# Designing an antibody Fv against a Streptomyces SCP2 sterol-binding domain-containing protein

The target is an SCP2 sterol-binding domain-containing protein from Streptomyces.

Target sequence: MHAWDVMVALDERAVPDAADVVLLWDRIDLVATRFRNADALTRLAPRRVQVQLTDPQRTLLLDIDTEVHLYPTPPADPTARLTGPAESVLRLIYGRNRPQDPLTATGSITLDDLRTLFPGS

Starting Fv, numbered sequentially along each chain: VH: EVQLVQSGAEVKKPGASVKVSCKASGYNSTSYGMYWVRQAPGQGLEWIGEIAFVEGYTNFNEKFKSRATLTVDTSTSTAYLELSSLRSEDTAVYYCARGNHVAYWGQGTLVTVSS VL: DIQMTQSPSSLSASVGDRVTITCKASQNIGYFLAWFQQKPGKAPKGLIYSANRLHSGVPSRFSGSGSGTDFTLTISSLQPEDFATYYCQQENSLTYTFGQGTKVEIK

Computed backbone of the complex, before any changes:
């Protein structure tokens, strides 16, 4: 069983532990890198999106360039920001964003842009 | 239909504070940030800052960072700009605008600072 | 901060004229440039985003071009309602900046 299969099956009330988030990091990056919409990537690149997690409190980089990567290191010069809890950000990257998810996109990217980039399977 | 409705005009003395509201409707306000921009009489547009509705994360023009406070009330879809220690040069029309490829602006709020 | 410089500061034109306004960025901003129109006493109105994409409801006589540091707004056939001030704004960083404006006046 792959770690991403566990994350995709998350109950909407389940929130990963901080330790579980660290273990899933490489899997989240892999999903972002492999299951993104290539046409949307071409249209949206380049962008450095500061991902401001509200729970747990963390700052990440979603790097939209020739590839899409999610890095644990905050961006030095972000062009956009995505703010919300980790659960909602995970749903977005997995193509399972819901209208009620408390996510805000600011700067040079919209939430609709990100939904298009991460369509799911 | 997207609408941004701002509070009414204010007249203030130097040293006072002002709080301008901007109520959003016709869209999911949590999905977008809110811009704040001002325009002094006869002058161009000057960006003040922006706020994300989720948890109130902010980014400011350095010029205003020490005097401006941006807040949101997600239950009412309302954003607020508070500007303190007002001076005569703060006399301007203050606008809110929906972030992310900004197309929608509030009607503006005239703040007059006079002694 | 990224400085945005518009040219000209003002221009006079007649209905039907082709009008061109330029905007220069102090550093490469890719295609992350927006154009706004503002009439006296009114809020600004978004015209173009991402250098060349028209907002919904904007007439097709408006067009944008450019990338990197040099950008152009063109009005192909000026109409009476187009007499206004036009601003560019960079979207490349979270510290947004506007050009100083270009006033388009009736000749």

All structures and binding outcomes here are computer predictions, not measurements.

## 1. Heavy-chain T30->L and S31->N

We begin in CDR-H1, with heavy-chain T30->L and S31->N. Both original residues hydrogen-bond through their backbones, T30 to target T104 and S31 to the backbone of target A105.

The pair is predicted to strengthen binding, and we carry both mutations forward. The backbone bonds survive, and L30 now rests against target P102. N31 adds a hydrogen bond to the backbone of target L103 and packs against target L111. Longer side chains probably extend an existing contact, though we cannot yet divide the credit.

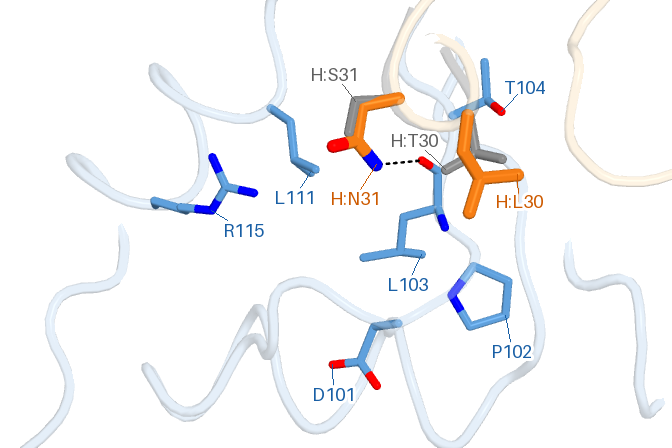
Heavy-chain T30->L and S31->N near target P102, L103, T104 and L111, with old side chains gray, new ones orange and target residues blue. The close-ups each come from a single predicted structure, whose polar contacts are dashed; some don't hold up in repeat predictions, and the text doesn't count them.

## 2. Light-chain G30->Y and N92->Y

Now take light-chain G30->Y in CDR-L1 and N92->Y in CDR-L3. The glycine has no lasting contact, and the asparagine only grazes target T79.

The modelled interface improves, so both tyrosines stay. Y30 lies against target P46, while Y92 packs on target T79 and hydrogen-bonds to target R48. Aromatic rings pair well with proline, and tyrosine also offers a hydroxyl, so either mutation could be putting unused surface to work.

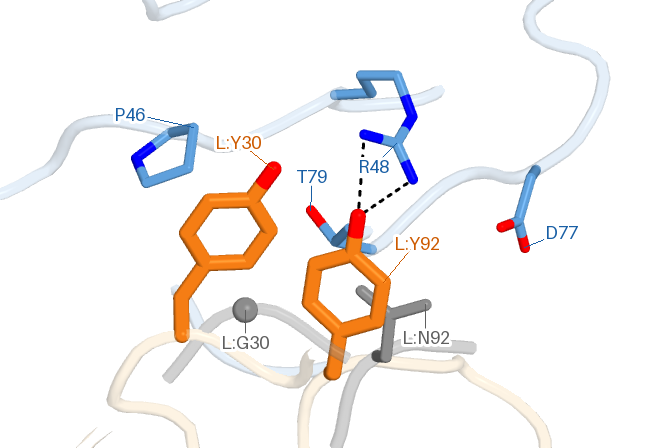
Light-chain G30->Y and N92->Y beside target P46, R48 and T79.

## 3. Heavy-chain E55->G

Here we have one mutation, heavy-chain E55->G in CDR-H2. The glutamate packs against target T54.

This variant outperforms the best design so far in silico, and we keep it. Yet G55 only brushes target T54 and T83, so new contacts do not explain the gain. Perhaps the glutamate pays a price for shedding water without a charged partner, or glycine lets the loop turn more comfortably.

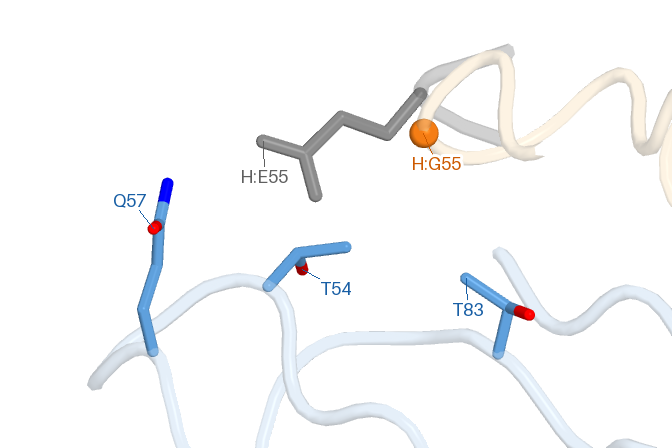
Heavy-chain E55->G near target T54, Q57 and T83.

## 4. Light-chain Y31->N and E91->D

Consider light-chain Y31->N in CDR-L1 with E91->D in CDR-L3. At this stage Y31 hydrogen-bonds to target R47 and to the backbone of target R43, L44 and A45. E91 lightly touches target S108.

Predicted binding is about the same, and neither mutation is kept. N31 holds no steady contact, light-chain F32 loses its packing on target P46, and D91 settles against target S108. Either that new contact compensates, or the tyrosine's bonds are worth less than they appear.

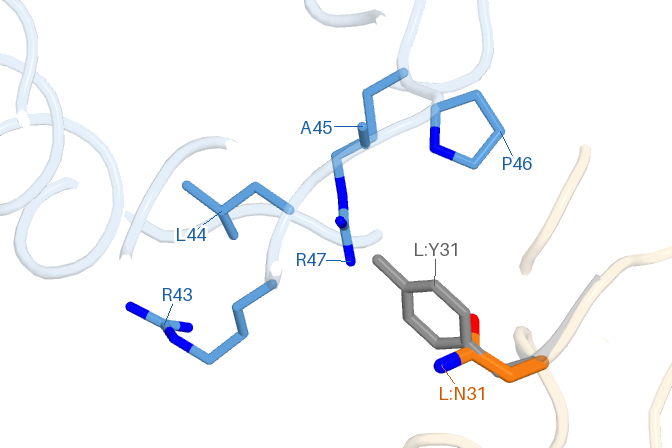
Light-chain Y31->N beside target R43, L44, A45, P46 and R47.

## 5. Heavy-chain V54->I and Y57->V

Back in CDR-H2, we have heavy-chain V54->I and Y57->V. V54 nestles among target T83, P102, L103 and T104, and its backbone bonds to T104. Y57 lies on target Q52 and T83.

The modelled interface holds level, and we leave these mutations behind. I54 reproduces the valine's contacts, as suits a similarly branched hydrophobic residue. V57 trades the tyrosine's partners for target R81, suggesting that a ring is optional there.

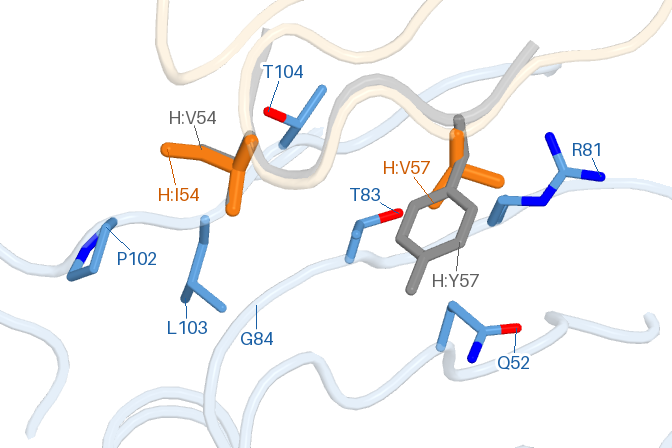
Heavy-chain V54->I and Y57->V among target Q52, R81, T83, P102, L103 and T104.

## 6. Heavy-chain N100->D and light-chain E91->D

This variant combines heavy-chain N100->D in CDR-H3 with light-chain E91->D. N100 hydrogen-bonds to the backbone of target A105, G107 and I109, while E91 skims target S108.

In silico it is a draw, so the best design so far stands. D100 loses those bonds and merely grazes target T110, while D91 again packs on target S108. Aspartate lacks the amide that donates hydrogen bonds to backbone carbonyls, which could explain the lost bonds. Why the loss costs so little is unclear.

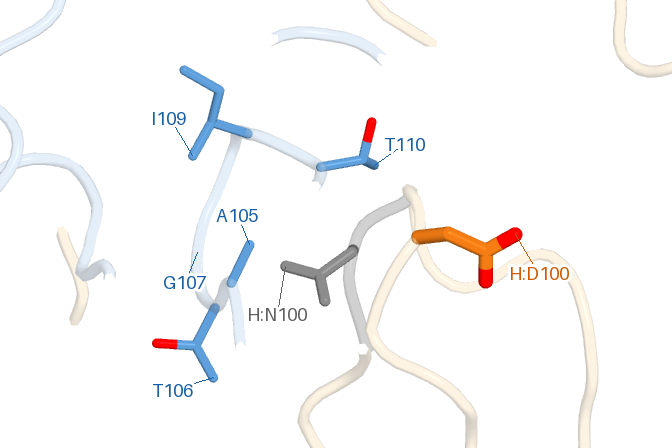
Heavy-chain N100->D beside target A105, G107, I109 and T110.

## 7. Heavy-chain V54->M and light-chain Y31->H

Next come heavy-chain V54->M and light-chain Y31->H. Recall that the valine packs on target T83, P102, L103 and T104, and the tyrosine bonds to target R43, L44, A45 and R47.

Together they are predicted to weaken binding, and both are dropped. M54 keeps the backbone bond and reaches target T54, but no longer packs on target L103 or T104. H31 bonds only to the backbone of target R43. Since variant 4 tolerates losing all of the tyrosine's bonds, the likelier cause is methionine, whose long, flexible chain may fit poorly here.

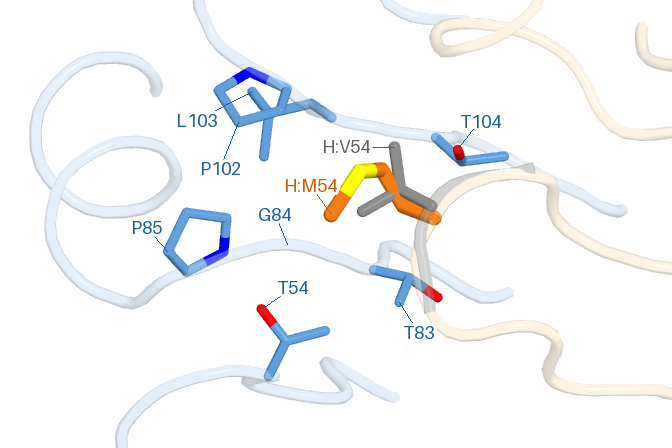
Heavy-chain V54->M near target T54, T83, P102, L103 and T104.

## 8. Heavy-chain N59->S and light-chain Y92->N

We pair heavy-chain N59->S in CDR-H2 with the reversion light-chain Y92->N. N59 hydrogen-bonds to target R81, and Y92 bonds to target R48 and packs on target T79.

Computed binding hardly moves, and we retain N59 and Y92. S59 has only a faint contact with target R81, as does N92 with target P78 and T79. Light-chain L94 gains packing on target R81, which may offset the losses. Alternatively, light-chain Y30 may supply much of the gain in variant 2.

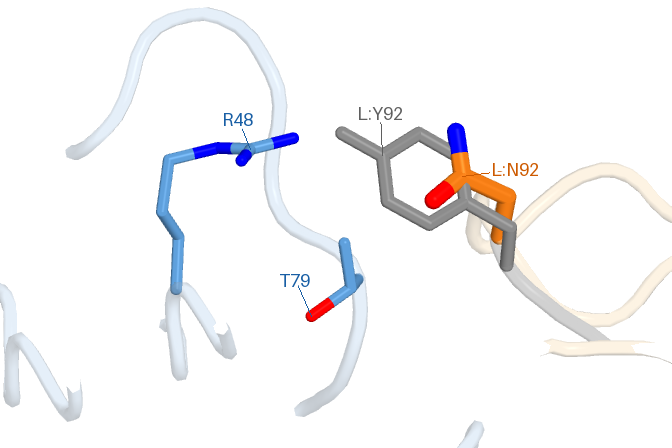
Light-chain Y92->N beside target R48 and T79.

## 9. Heavy-chain H101->Q and light-chain Y30->W

Now consider heavy-chain H101->Q in CDR-H3 and light-chain Y30->W. The histidine lightly touches target S108, T110 and D113, and the tyrosine rests on target P46.

The variant matches the best design so far in silico and is not adopted. Q101 remains at the margin, near target T110 and D113, while W30 still packs on target P46. Either aromatic ring seems able to cover the proline.

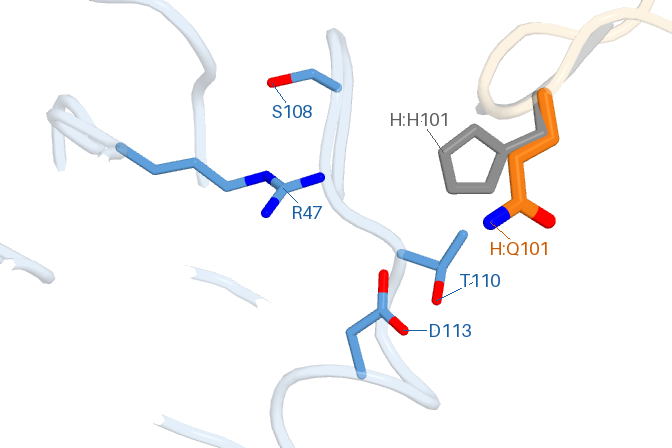
Heavy-chain H101->Q near target S108, T110 and D113.

## 10. Heavy-chain G33->H and Y57->W

Our mutations are heavy-chain G33->H in CDR-H1 and Y57->W in CDR-H2. G33 just brushes target T104, A105 and T106, while Y57 packs on target Q52 and T83.

The modelled interface deteriorates sharply, and we discard both. The complex has no reliable predicted arrangement, so we cannot read new contacts. Both side chains grow, and histidine may crowd a strand that glycine lets approach closely, but tryptophan could also contribute.

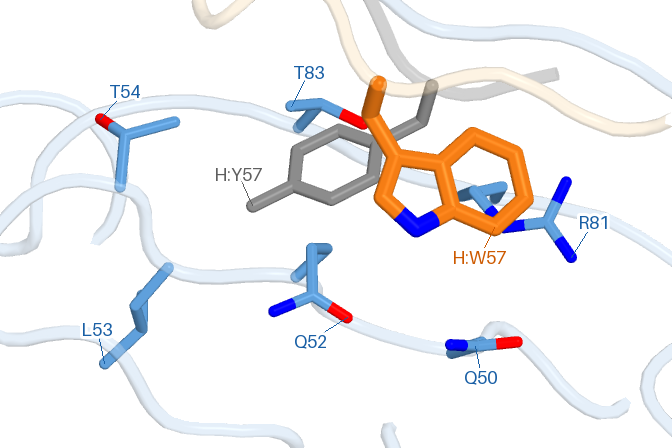
Heavy-chain Y57->W with target Q50, Q52, T54, R81 and T83.

## 11. Heavy-chain G33->K and light-chain Y92->N

Here heavy-chain G33->K accompanies light-chain Y92->N. The glycine sits beside target T104, A105 and T106, and the tyrosine engages target R48 and T79.

This variant underperforms by a wide margin in silico and is set aside. Again, the placement on the target is too uncertain to interpret. Because Y92->N is tolerated in variant 8, suspicion falls on the lysine. Both large replacements for heavy-chain G33 accompany a steep predicted loss, suggesting there is little room at that position.

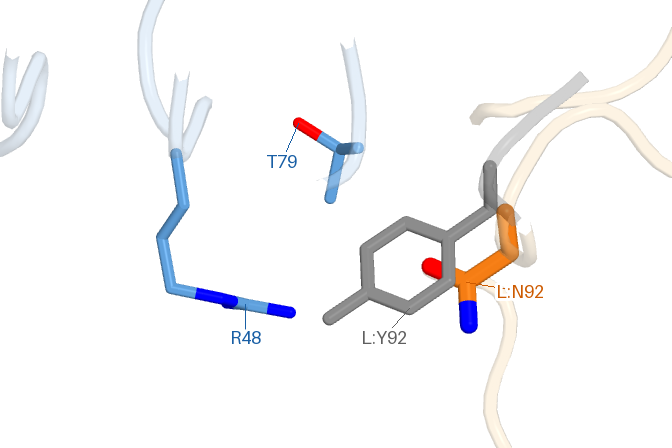
Light-chain Y92->N beside target R48 and T79, with the variant laid onto the earlier design's pose.

## 12. Heavy-chain V54->G and light-chain E91->T

Take heavy-chain V54->G with light-chain E91->T. The valine sits against target T83, P102, L103 and T104, whereas the glutamate scarcely meets target S108.

Binding is predicted to weaken, so neither mutation goes forward. G54 preserves the backbone bond to target T104 but loses all the packing. T91 only skims target T79 and S108. The emptied hydrophobic contact is the more plausible cause, although the threonine is not tested separately.

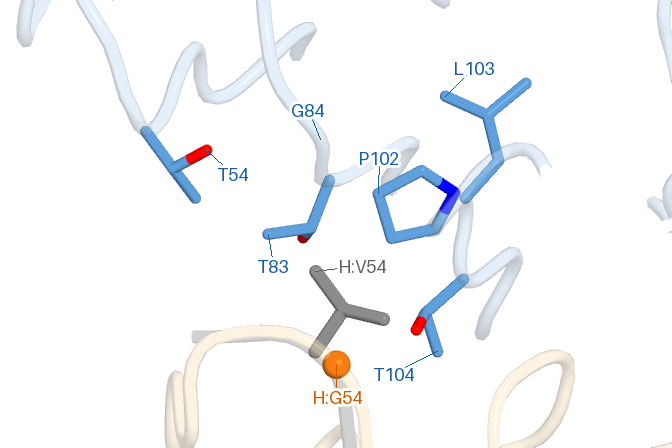
Heavy-chain V54->G among target T83, P102, L103 and T104.

## 13. Heavy-chain L30->T and N100->D

We combine the reversion heavy-chain L30->T with N100->D. In the best design so far, L30's only steady contact is its backbone bond to target T104. N100 bonds to the backbone of target A105, G107 and I109.

The modelled interface is no better or worse overall, and we keep L30 and N100. T30 preserves the backbone bond, while D100 again only grazes target T110. Elsewhere, heavy-chain G33 gains a backbone bond with target A105, and heavy-chain N59 loses its bond to target R81. Leucine seems dispensable, which points tentatively to heavy-chain N31 as the useful mutation in variant 1.

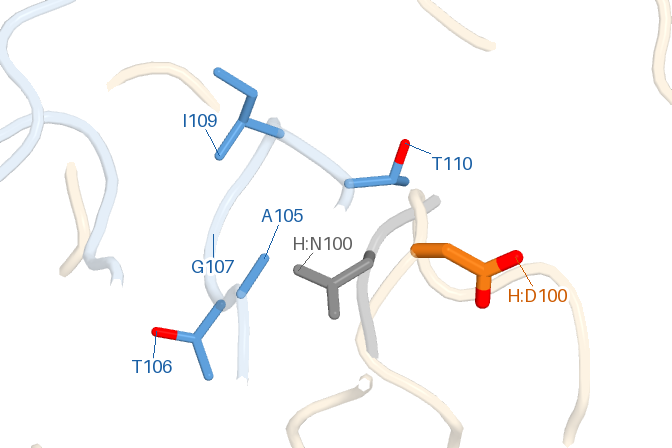
Heavy-chain N100->D near target A105, T106, G107 and T110.

## 14. Heavy-chain V54->I

Now we see heavy-chain V54->I alone. The valine packs on target T83, P102, L103 and T104, with a backbone bond to T104.

Predicted binding is essentially unchanged, and valine stays. Isoleucine makes the same contacts, so its extra carbon appears to fit without adding anything useful.

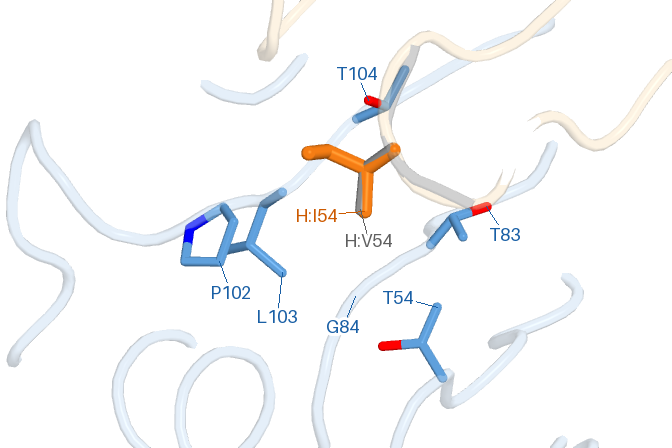
Heavy-chain V54->I beside target T83, P102, L103 and T104.

## 15. Heavy-chain V54->I and N100->D

This variant joins heavy-chain V54->I and N100->D. V54 occupies the patch around target P102, and N100 bonds to the backbone of target A105, G107 and I109.

The result is a tie in silico, and neither is kept. I54 preserves the valine's contacts, while D100 gives up its bonds for a light touch on target T110. With isoleucine neutral alone, those bonds appear to bring little net benefit.

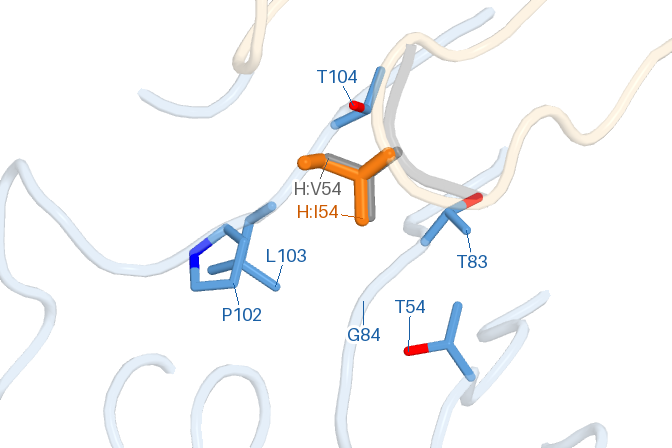
Heavy-chain V54->I with target T54, T83, P102, L103 and T104.

## What the predictions favor for this target

The best design overall is variant 3, carrying heavy-chain T30->L, S31->N and E55->G with light-chain G30->Y and N92->Y. It far outperforms the starting Fv in silico, and its interface is confidently predicted.

Final design: VH: EVQLVQSGAEVKKPGASVKVSCKASGYNSLNYGMYWVRQAPGQGLEWIGEIAFVGGYTNFNEKFKSRATLTVDTSTSTAYLELSSLRSEDTAVYYCARGNHVAYWGQGTLVTVSS VL: DIQMTQSPSSLSASVGDRVTITCKASQNIYYFLAWFQQKPGKAPKGLIYSANRLHSGVPSRFSGSGSGTDFTLTISSLQPEDFATYYCQQEYSLTYTFGQGTKVEIK

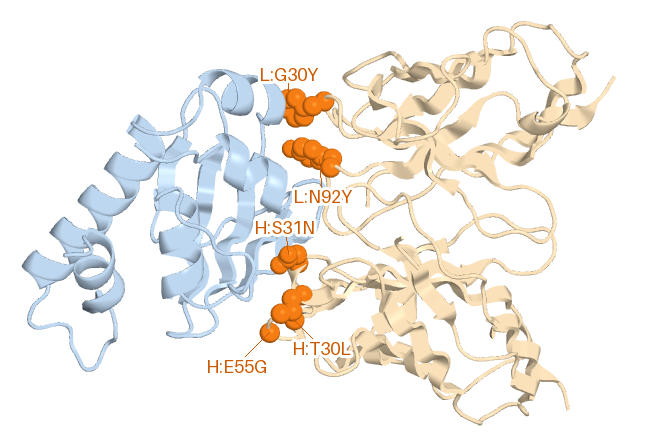
The whole final complex, with the target pale blue, the binder pale orange and side chains that differ from the start as orange spheres.

The predictions favor a heavy chain that fits closely along target P102 to T106. That means backbone hydrogen bonds from positions 30, 31 and 54, probably asparagine at 31, and glycine at 33. Position 54 suits valine or isoleucine, and glycine is preferred over glutamate at 55.

On the light chain, they favor an aromatic ring at 30 against target P46. Y92 reaches target R48 and T79 but seems replaceable. F32, L94 and Y96 contact target R47, T79 and G107 respectively, though they are never varied here.

Avoid large side chains at heavy-chain 33, and be wary of methionine or glycine at heavy-chain 54. And judge hydrogen bonds cautiously: variants lacking those of light-chain Y31 or heavy-chain N100 can be predicted to bind about as well.